Student: How does a small protein grip a site that mixes greasy side chains and exposed strand backbone with polar, charged loops? The target is a dirigent protein from Malvaceae, and the binder has 92 residues.

Target: MRGTLMLTWILIICLSQVAAQSQRQYYSETRPHIPRPIKVTNLHFFMHENLGGTNASAVIVAQSNITSNDNNSSVPFGTLFAVDDPLRIGPEPDSEVIGNAQGLSLLAGTNPRTSTTYFDFGFTTGKYNGSSISMFSRTDLELAVVGGRGRLRMATGFALLNPYLINATTVIIEFDVTLFHH

Starting binder: DDDDDDDNITTYTYTLELTSKKGDILHIYIEYELDHDTGRVKRLFIEIVKKNSDGITSMRLLTLSKRNGKYTQDDVEKLIEKLEESAKEAMQ

Modelled complex:
């Protein structure tokens, strides 16, 4: 009886230690960061948006049932669009496609009316093929770079926008992007 | 001097709505603020919206606010003329 109880307690203690050692965690041991030089990279490209036809590049995914009190606007506050626009090397409609912008636009401003935009700019050619950058800010002449993926991981920076063409069927926006990355 | 506030800012608006024979609707709204002291546009807001019987089919909203005033009133008036021309072509 005494030997059996002692053996039982030893086994319980051993199993408890094995269980503690084998416990999975969703995190690793934290280690100090060794800093690397920050690089500056400029990107220059054109986002081509088609406003017409069967292949319009923006689609409503949600909208509010609340009617706007702005009689001059036909878009209700809280309208959400999905966006998928090609990125091209130039403003010409037949210039090389270098990637695409995928994202959201949310009508979130009332006075003045404005939107908030999220874009993931994914590249399909050149050095950054398979990499992307993320922008999320108010829709204006400047967008904030809030992250990156692949070779552009941890990217920060900003984009300056210049409307190259705005008409009823086509919008072409020139992007001048300054990235800070490793 | 108390008279140099927003008294020299004028807000202009432009609205165009066209309907196609199929019942598709194109709505264009532009609002801009002109600073008369500089002759420059402080803010330019552009809304281009297309609809059919099921609702909005495409949309673009742009706000162009510049720290240095890139656009003149003439630039905006030329933009409006080009938008109106392209809108009439697209809806016919």

Tutor: It has to bury the greasy parts while giving polar groups partners. All structures and outcomes here come from computer prediction, with nothing measured in a lab.

Student: The first trial makes T15K and R60A. Binder T15 grazes target N72, while R60 forms a salt bridge with target E49 and rests on L51 and V171. Does predicted binding go down?

Tutor: No, it goes up, and both changes stay. K15 packs against N72, and A60 keeps L51 and V171. The salt bridge appears dispensable, though either change could be behind the gain.

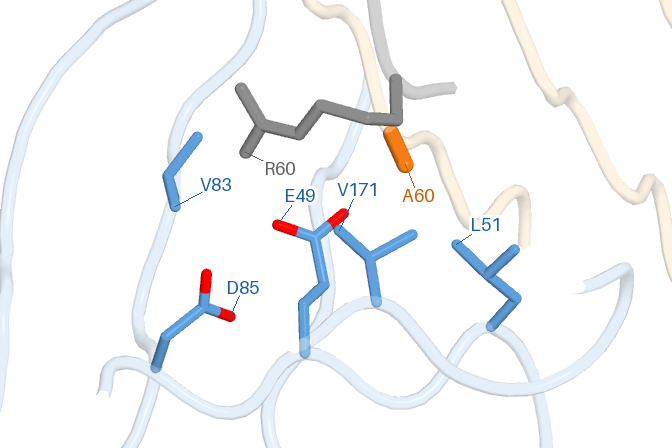
R60A near target E49, L51 and V171, with the old side chain gray, the new one orange and target residues blue. In every panel, a dashed line is a polar contact in that particular model; the text counts only contacts that most of the models share.

Student: Next come S58F and L64T. Binder S58 hydrogen-bonds to target L51's backbone, and L64 lies against L141 and P163. Is this an improvement over the running best?

Tutor: No, it is a predicted step backward. F58 touches L51, G52 and A56 but loses the hydrogen bond, and the smaller T64 loses P163. Either loss might matter.

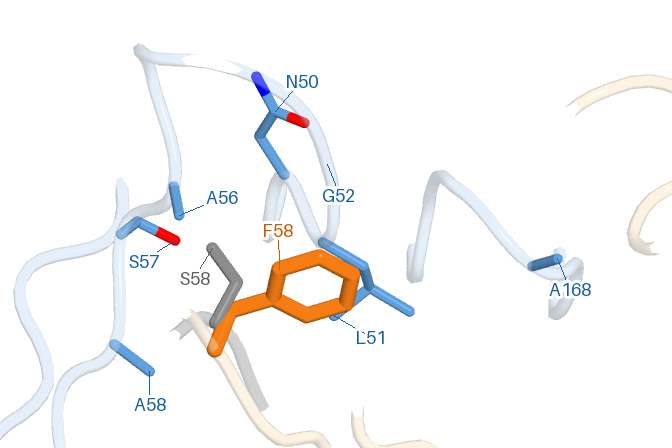
S58F with target L51, G52 and A56.

Student: Would T63I with L64M help or hurt? Binder T63 only brushes target T139, D140 and L141, and L64 touches L141 and P163.

Tutor: They are predicted to help, and both carry forward. I63 settles against T114 and T139, M64 keeps L141, and binder L62 picks up P163. More nonpolar packing along this strand is a plausible reason.

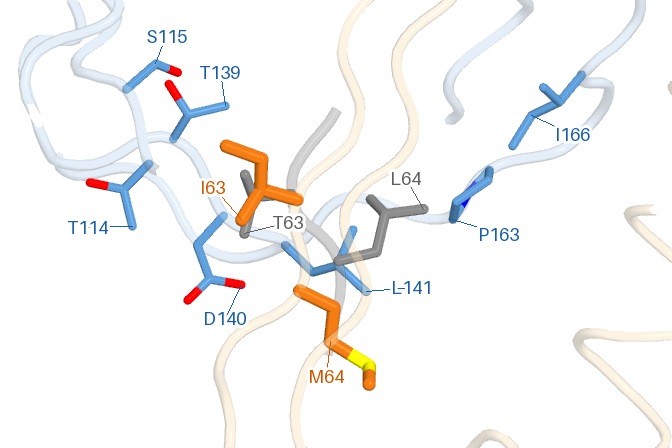
T63I and L64M with target T114, T139, L141 and P163.

Student: Suppose T57Q and N68R are present. Binder T57 pairs backbone to backbone with target I60, and N68 has no steady partner. Is the binder poorer?

Tutor: No, it is modelled as about equal, so the running best stands. Q57 keeps the pairing, which needs no particular side chain, and R68 finds no lasting contact.

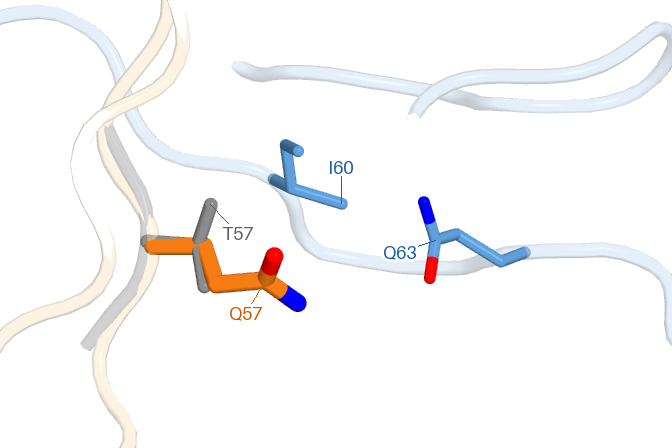
T57Q beside target I60 and Q63.

Student: Do R43M, I48V, I56F and A87F bring stronger binding? Binder R43 rests on target P112 and I48 on L51, while I56 and A87 skim V59 and A168.

Tutor: No, predicted binding weakens sharply. F56 reaches T54 and F87 reaches N167 and A168, but M43 loses P112 and V48 hardly reaches L51. Those losses may outweigh the new aromatic contacts.

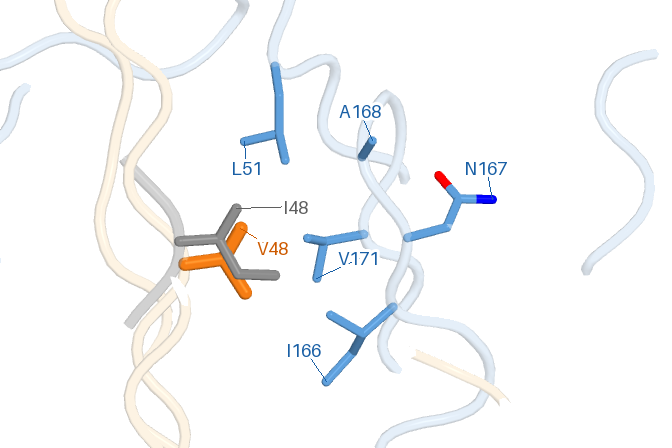
I48V with target L51 and I166.

Student: Binder L26 grazes target A168, and F45 lies against R113. After L26M and F45L, does binding fall?

Tutor: No, the prediction stays level, and neither is kept. M26 packs on A168 and L45 still meets R113, so that contact apparently needs no ring.

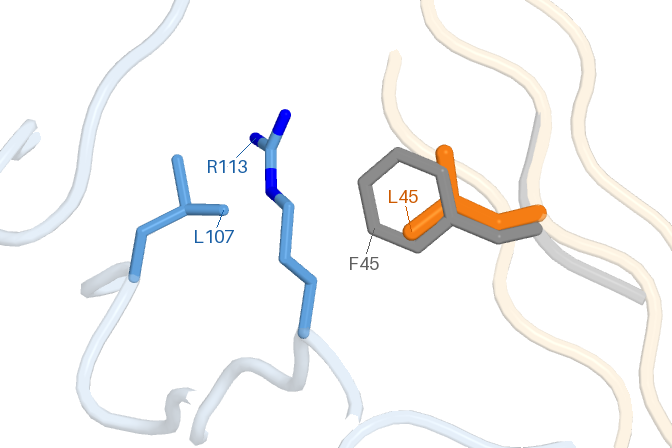
F45L near target L107 and R113.

Student: Are I48Y and M59Y an improvement? Binder I48 touches target L51, and M59 pairs with A58's backbone and leans on F81.

Tutor: No, they are a large predicted setback. Y48 adds A168, and Y59 adds I60 and V75, so the contacts don't explain it. Bulky rings with hydroxyls may fit these greasy spots poorly.

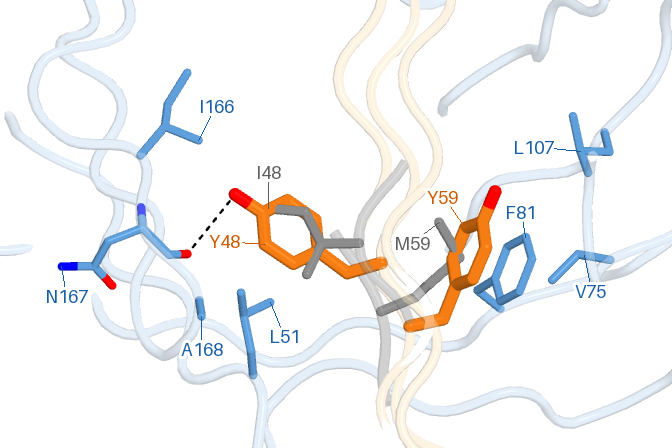
M59Y and I48Y with target L51, V75, F81 and A168.

Student: Would R43Y, F45Y, N68R and G69L help or hurt? Binder R43 touches target P112 and F45 touches R113, while loop residues N68 and G69 have no steady partners.

Tutor: They help in the model, and all four join the running best. Y43 keeps P112 and hydrogen-bonds to R113's backbone. Y45 stays on R113, which gains packing from binder Y29 and a salt bridge from binder E31. R68 now lies on L141 and L160, and L69 brushes L141. Since R68 found no partner earlier, its role probably depends on the accompanying changes.

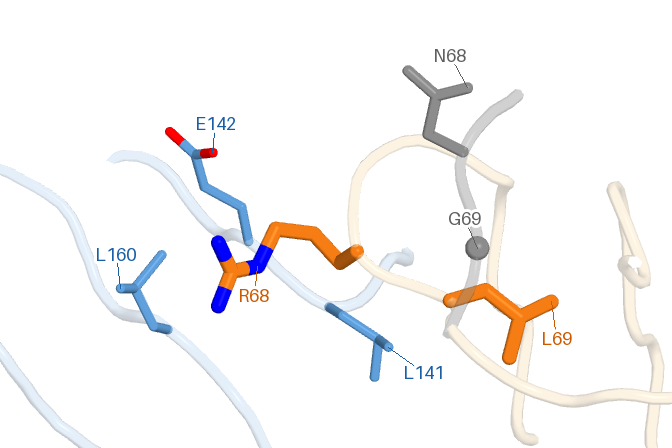
N68R and G69L near target L141, E142 and L160, with the old binder laid onto the new pose.

Student: Suppose we have I48A and L83R. Binder I48 packs against target L51, and L83, on the helix, against N167 and A168. Is that a poorer binder?

Tutor: Yes, a much poorer one by prediction. A48 only skims L51 and A168, and R83 only skims I166 and N167. Shrinking one nonpolar side chain and charging another likely loosens this patch.

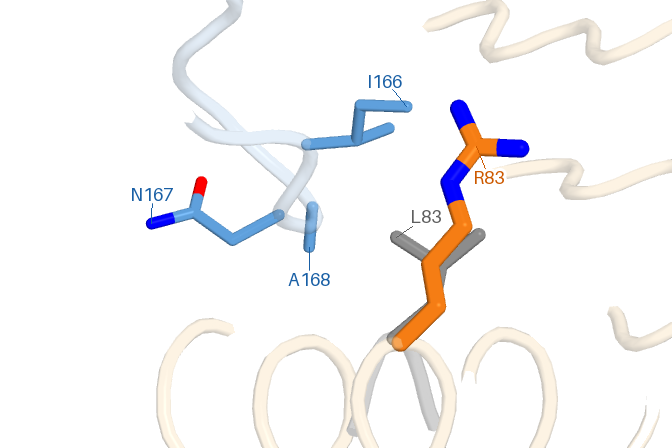
L83R beside target I166, N167 and A168.

Student: Do I46V, T57L, M64Y and L69I strengthen binding? Binder I46 grazes target I166, T57 pairs with I60, M64 now covers L141 and P163, and L69 grazes L141.

Tutor: No, computed binding weakens. L57 keeps the pairing, but V46 and I69 lose touch, Y64 misses P163, and binder E31's salt bridge disappears. The cost may be spread across these losses.

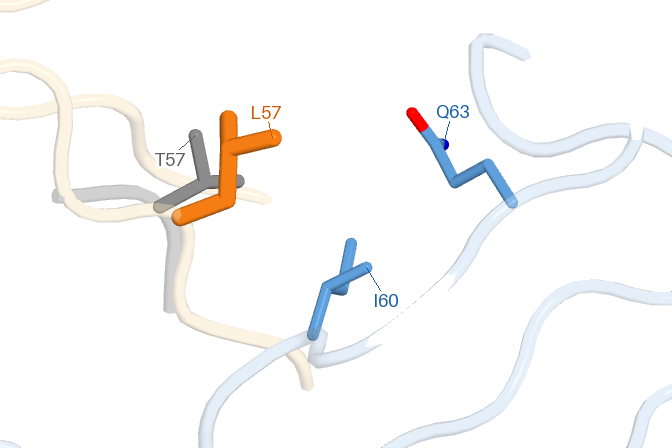
T57L beside target I60 and Q63.

Student: Binder T57 sits against target I60, and A60 against L51 and V171. Does binding drop with T57E and A60L?

Tutor: No, it is predicted to hold level, and the running best stays. E57 keeps the pairing. L60 adds E49, T169 and T170, but binder L61 loses target L107, so gains and losses may cancel.

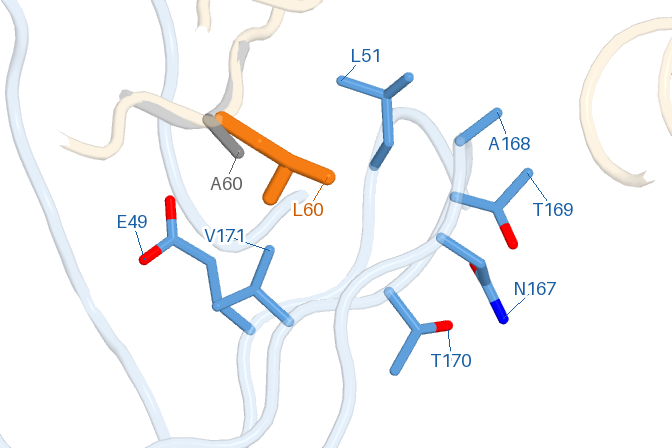
A60L among target E49, L51, T169, T170 and V171.

Student: Is Y45F with M64L an improvement? Binder Y45 rests on target R113, and M64 on L141 and P163.

Tutor: No, restoring these starting residues is a big step back in the prediction. F45 still touches R113, but binder Y29 and E31 let go of it, and L64 misses P163. The hydroxyl may organize the R113 cluster, or methionine's reach may matter. This pair cannot separate the two.

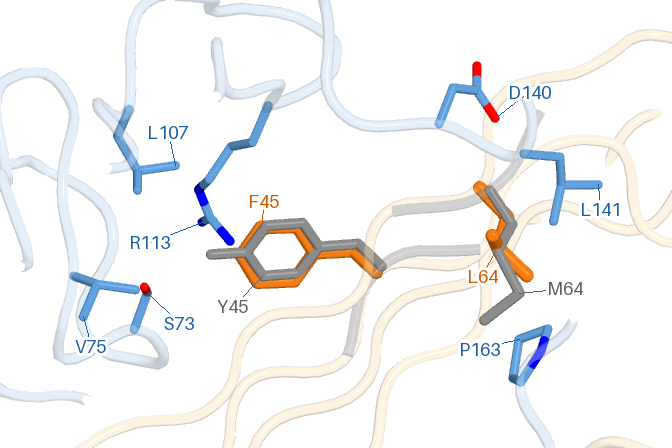
M64L and Y45F with target R113, L141 and P163.

Student: Would N52E and S86M help or hurt? Binder N52 and S86 hydrogen-bond to the backbone of target G53 and A168, respectively, and S86 also touches N167.

Tutor: They hurt badly in the model. E52 keeps its bond, but M86 retains only the N167 packing, and binder R68 leaves L141 and L160. Losing serine's hydroxyl may unsettle the helix contact, though the added charge could also contribute.

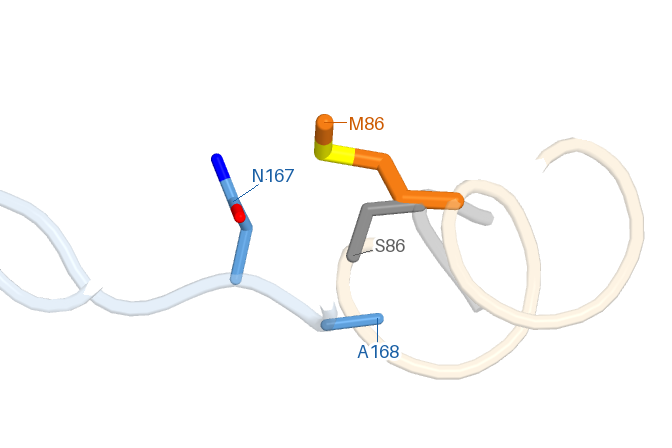
S86M next to target N167 and A168.

Student: Suppose T57Q comes with M59L. Binder T57 pairs with target I60, and M59 pairs with A58 while touching I60, V75 and F81. Is the binder poorer?

Tutor: No, it is expected to be about as good, and neither is adopted. All those contacts persist, suggesting that leucine can stand in for methionine.

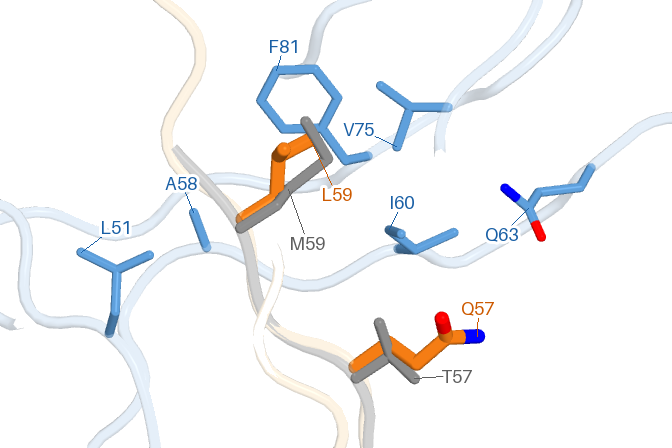
M59L and T57Q with target A58, I60, V75 and F81.

Student: Do V49L and M59L bring stronger binding? Binder V49 rests on target S74, and M59 has the contacts just described.

Tutor: No, predicted binding matches the running best. L49 merely brushes I60, S74 and V75, while L59 keeps V75 and F81. The backbone pairings at binder 57 and 59 drop out, so the contacts don't readily explain the tie.

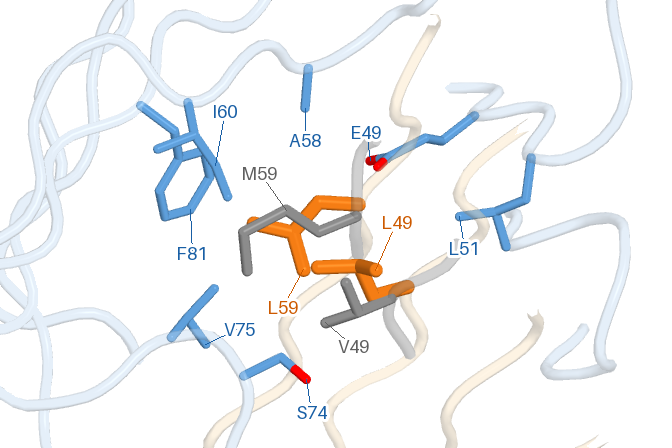
M59L and V49L with target I60, S74, V75 and F81.

Student: Which design is best overall?

Tutor: The one from the eighth trial, carrying T15K, R43Y, F45Y, R60A, T63I, L64M, N68R and G69L. It is predicted to bind far better than the start, with a confidently modelled interface.

Final binder: DDDDDDDNITTYTYKLELTSKKGDILHIYIEYELDHDTGRVKYLYIEIVKKNSDGITSMALLIMSKRRLKYTQDDVEKLIEKLEESAKEAMQ

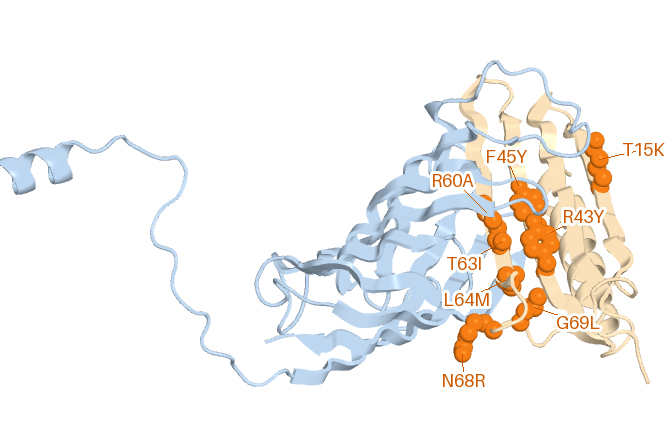
The final complex, with the target pale blue, the binder pale orange and side chains that differ from the start as orange spheres.

Student: So what does this target want from a binder?

Tutor: The predictions favor a binder strand from 57 to 65 that hydrogen-bonds to the target at both ends and offers nonpolar side chains between. That means methionine or leucine at 59 for target V75 and F81, alanine or leucine at 60 for L51 and V171, and I63 and M64 for the surface around T139, L141 and P163. Position 57 accepts threonine, glutamine or glutamate.

They also favor binder Y43, Y45 and E31 around target R113, R68 over L141 and L160, I48 on L51, and L83 on N167 and A168. Binder S58 and S86 supply small hydroxyls for the target's backbone.

They argue against resizing 48, charging 83, replacing those serines with bulky groups, or giving up methionine at 64. Each warning rests on changes made in combination, so no single residue is proven responsible.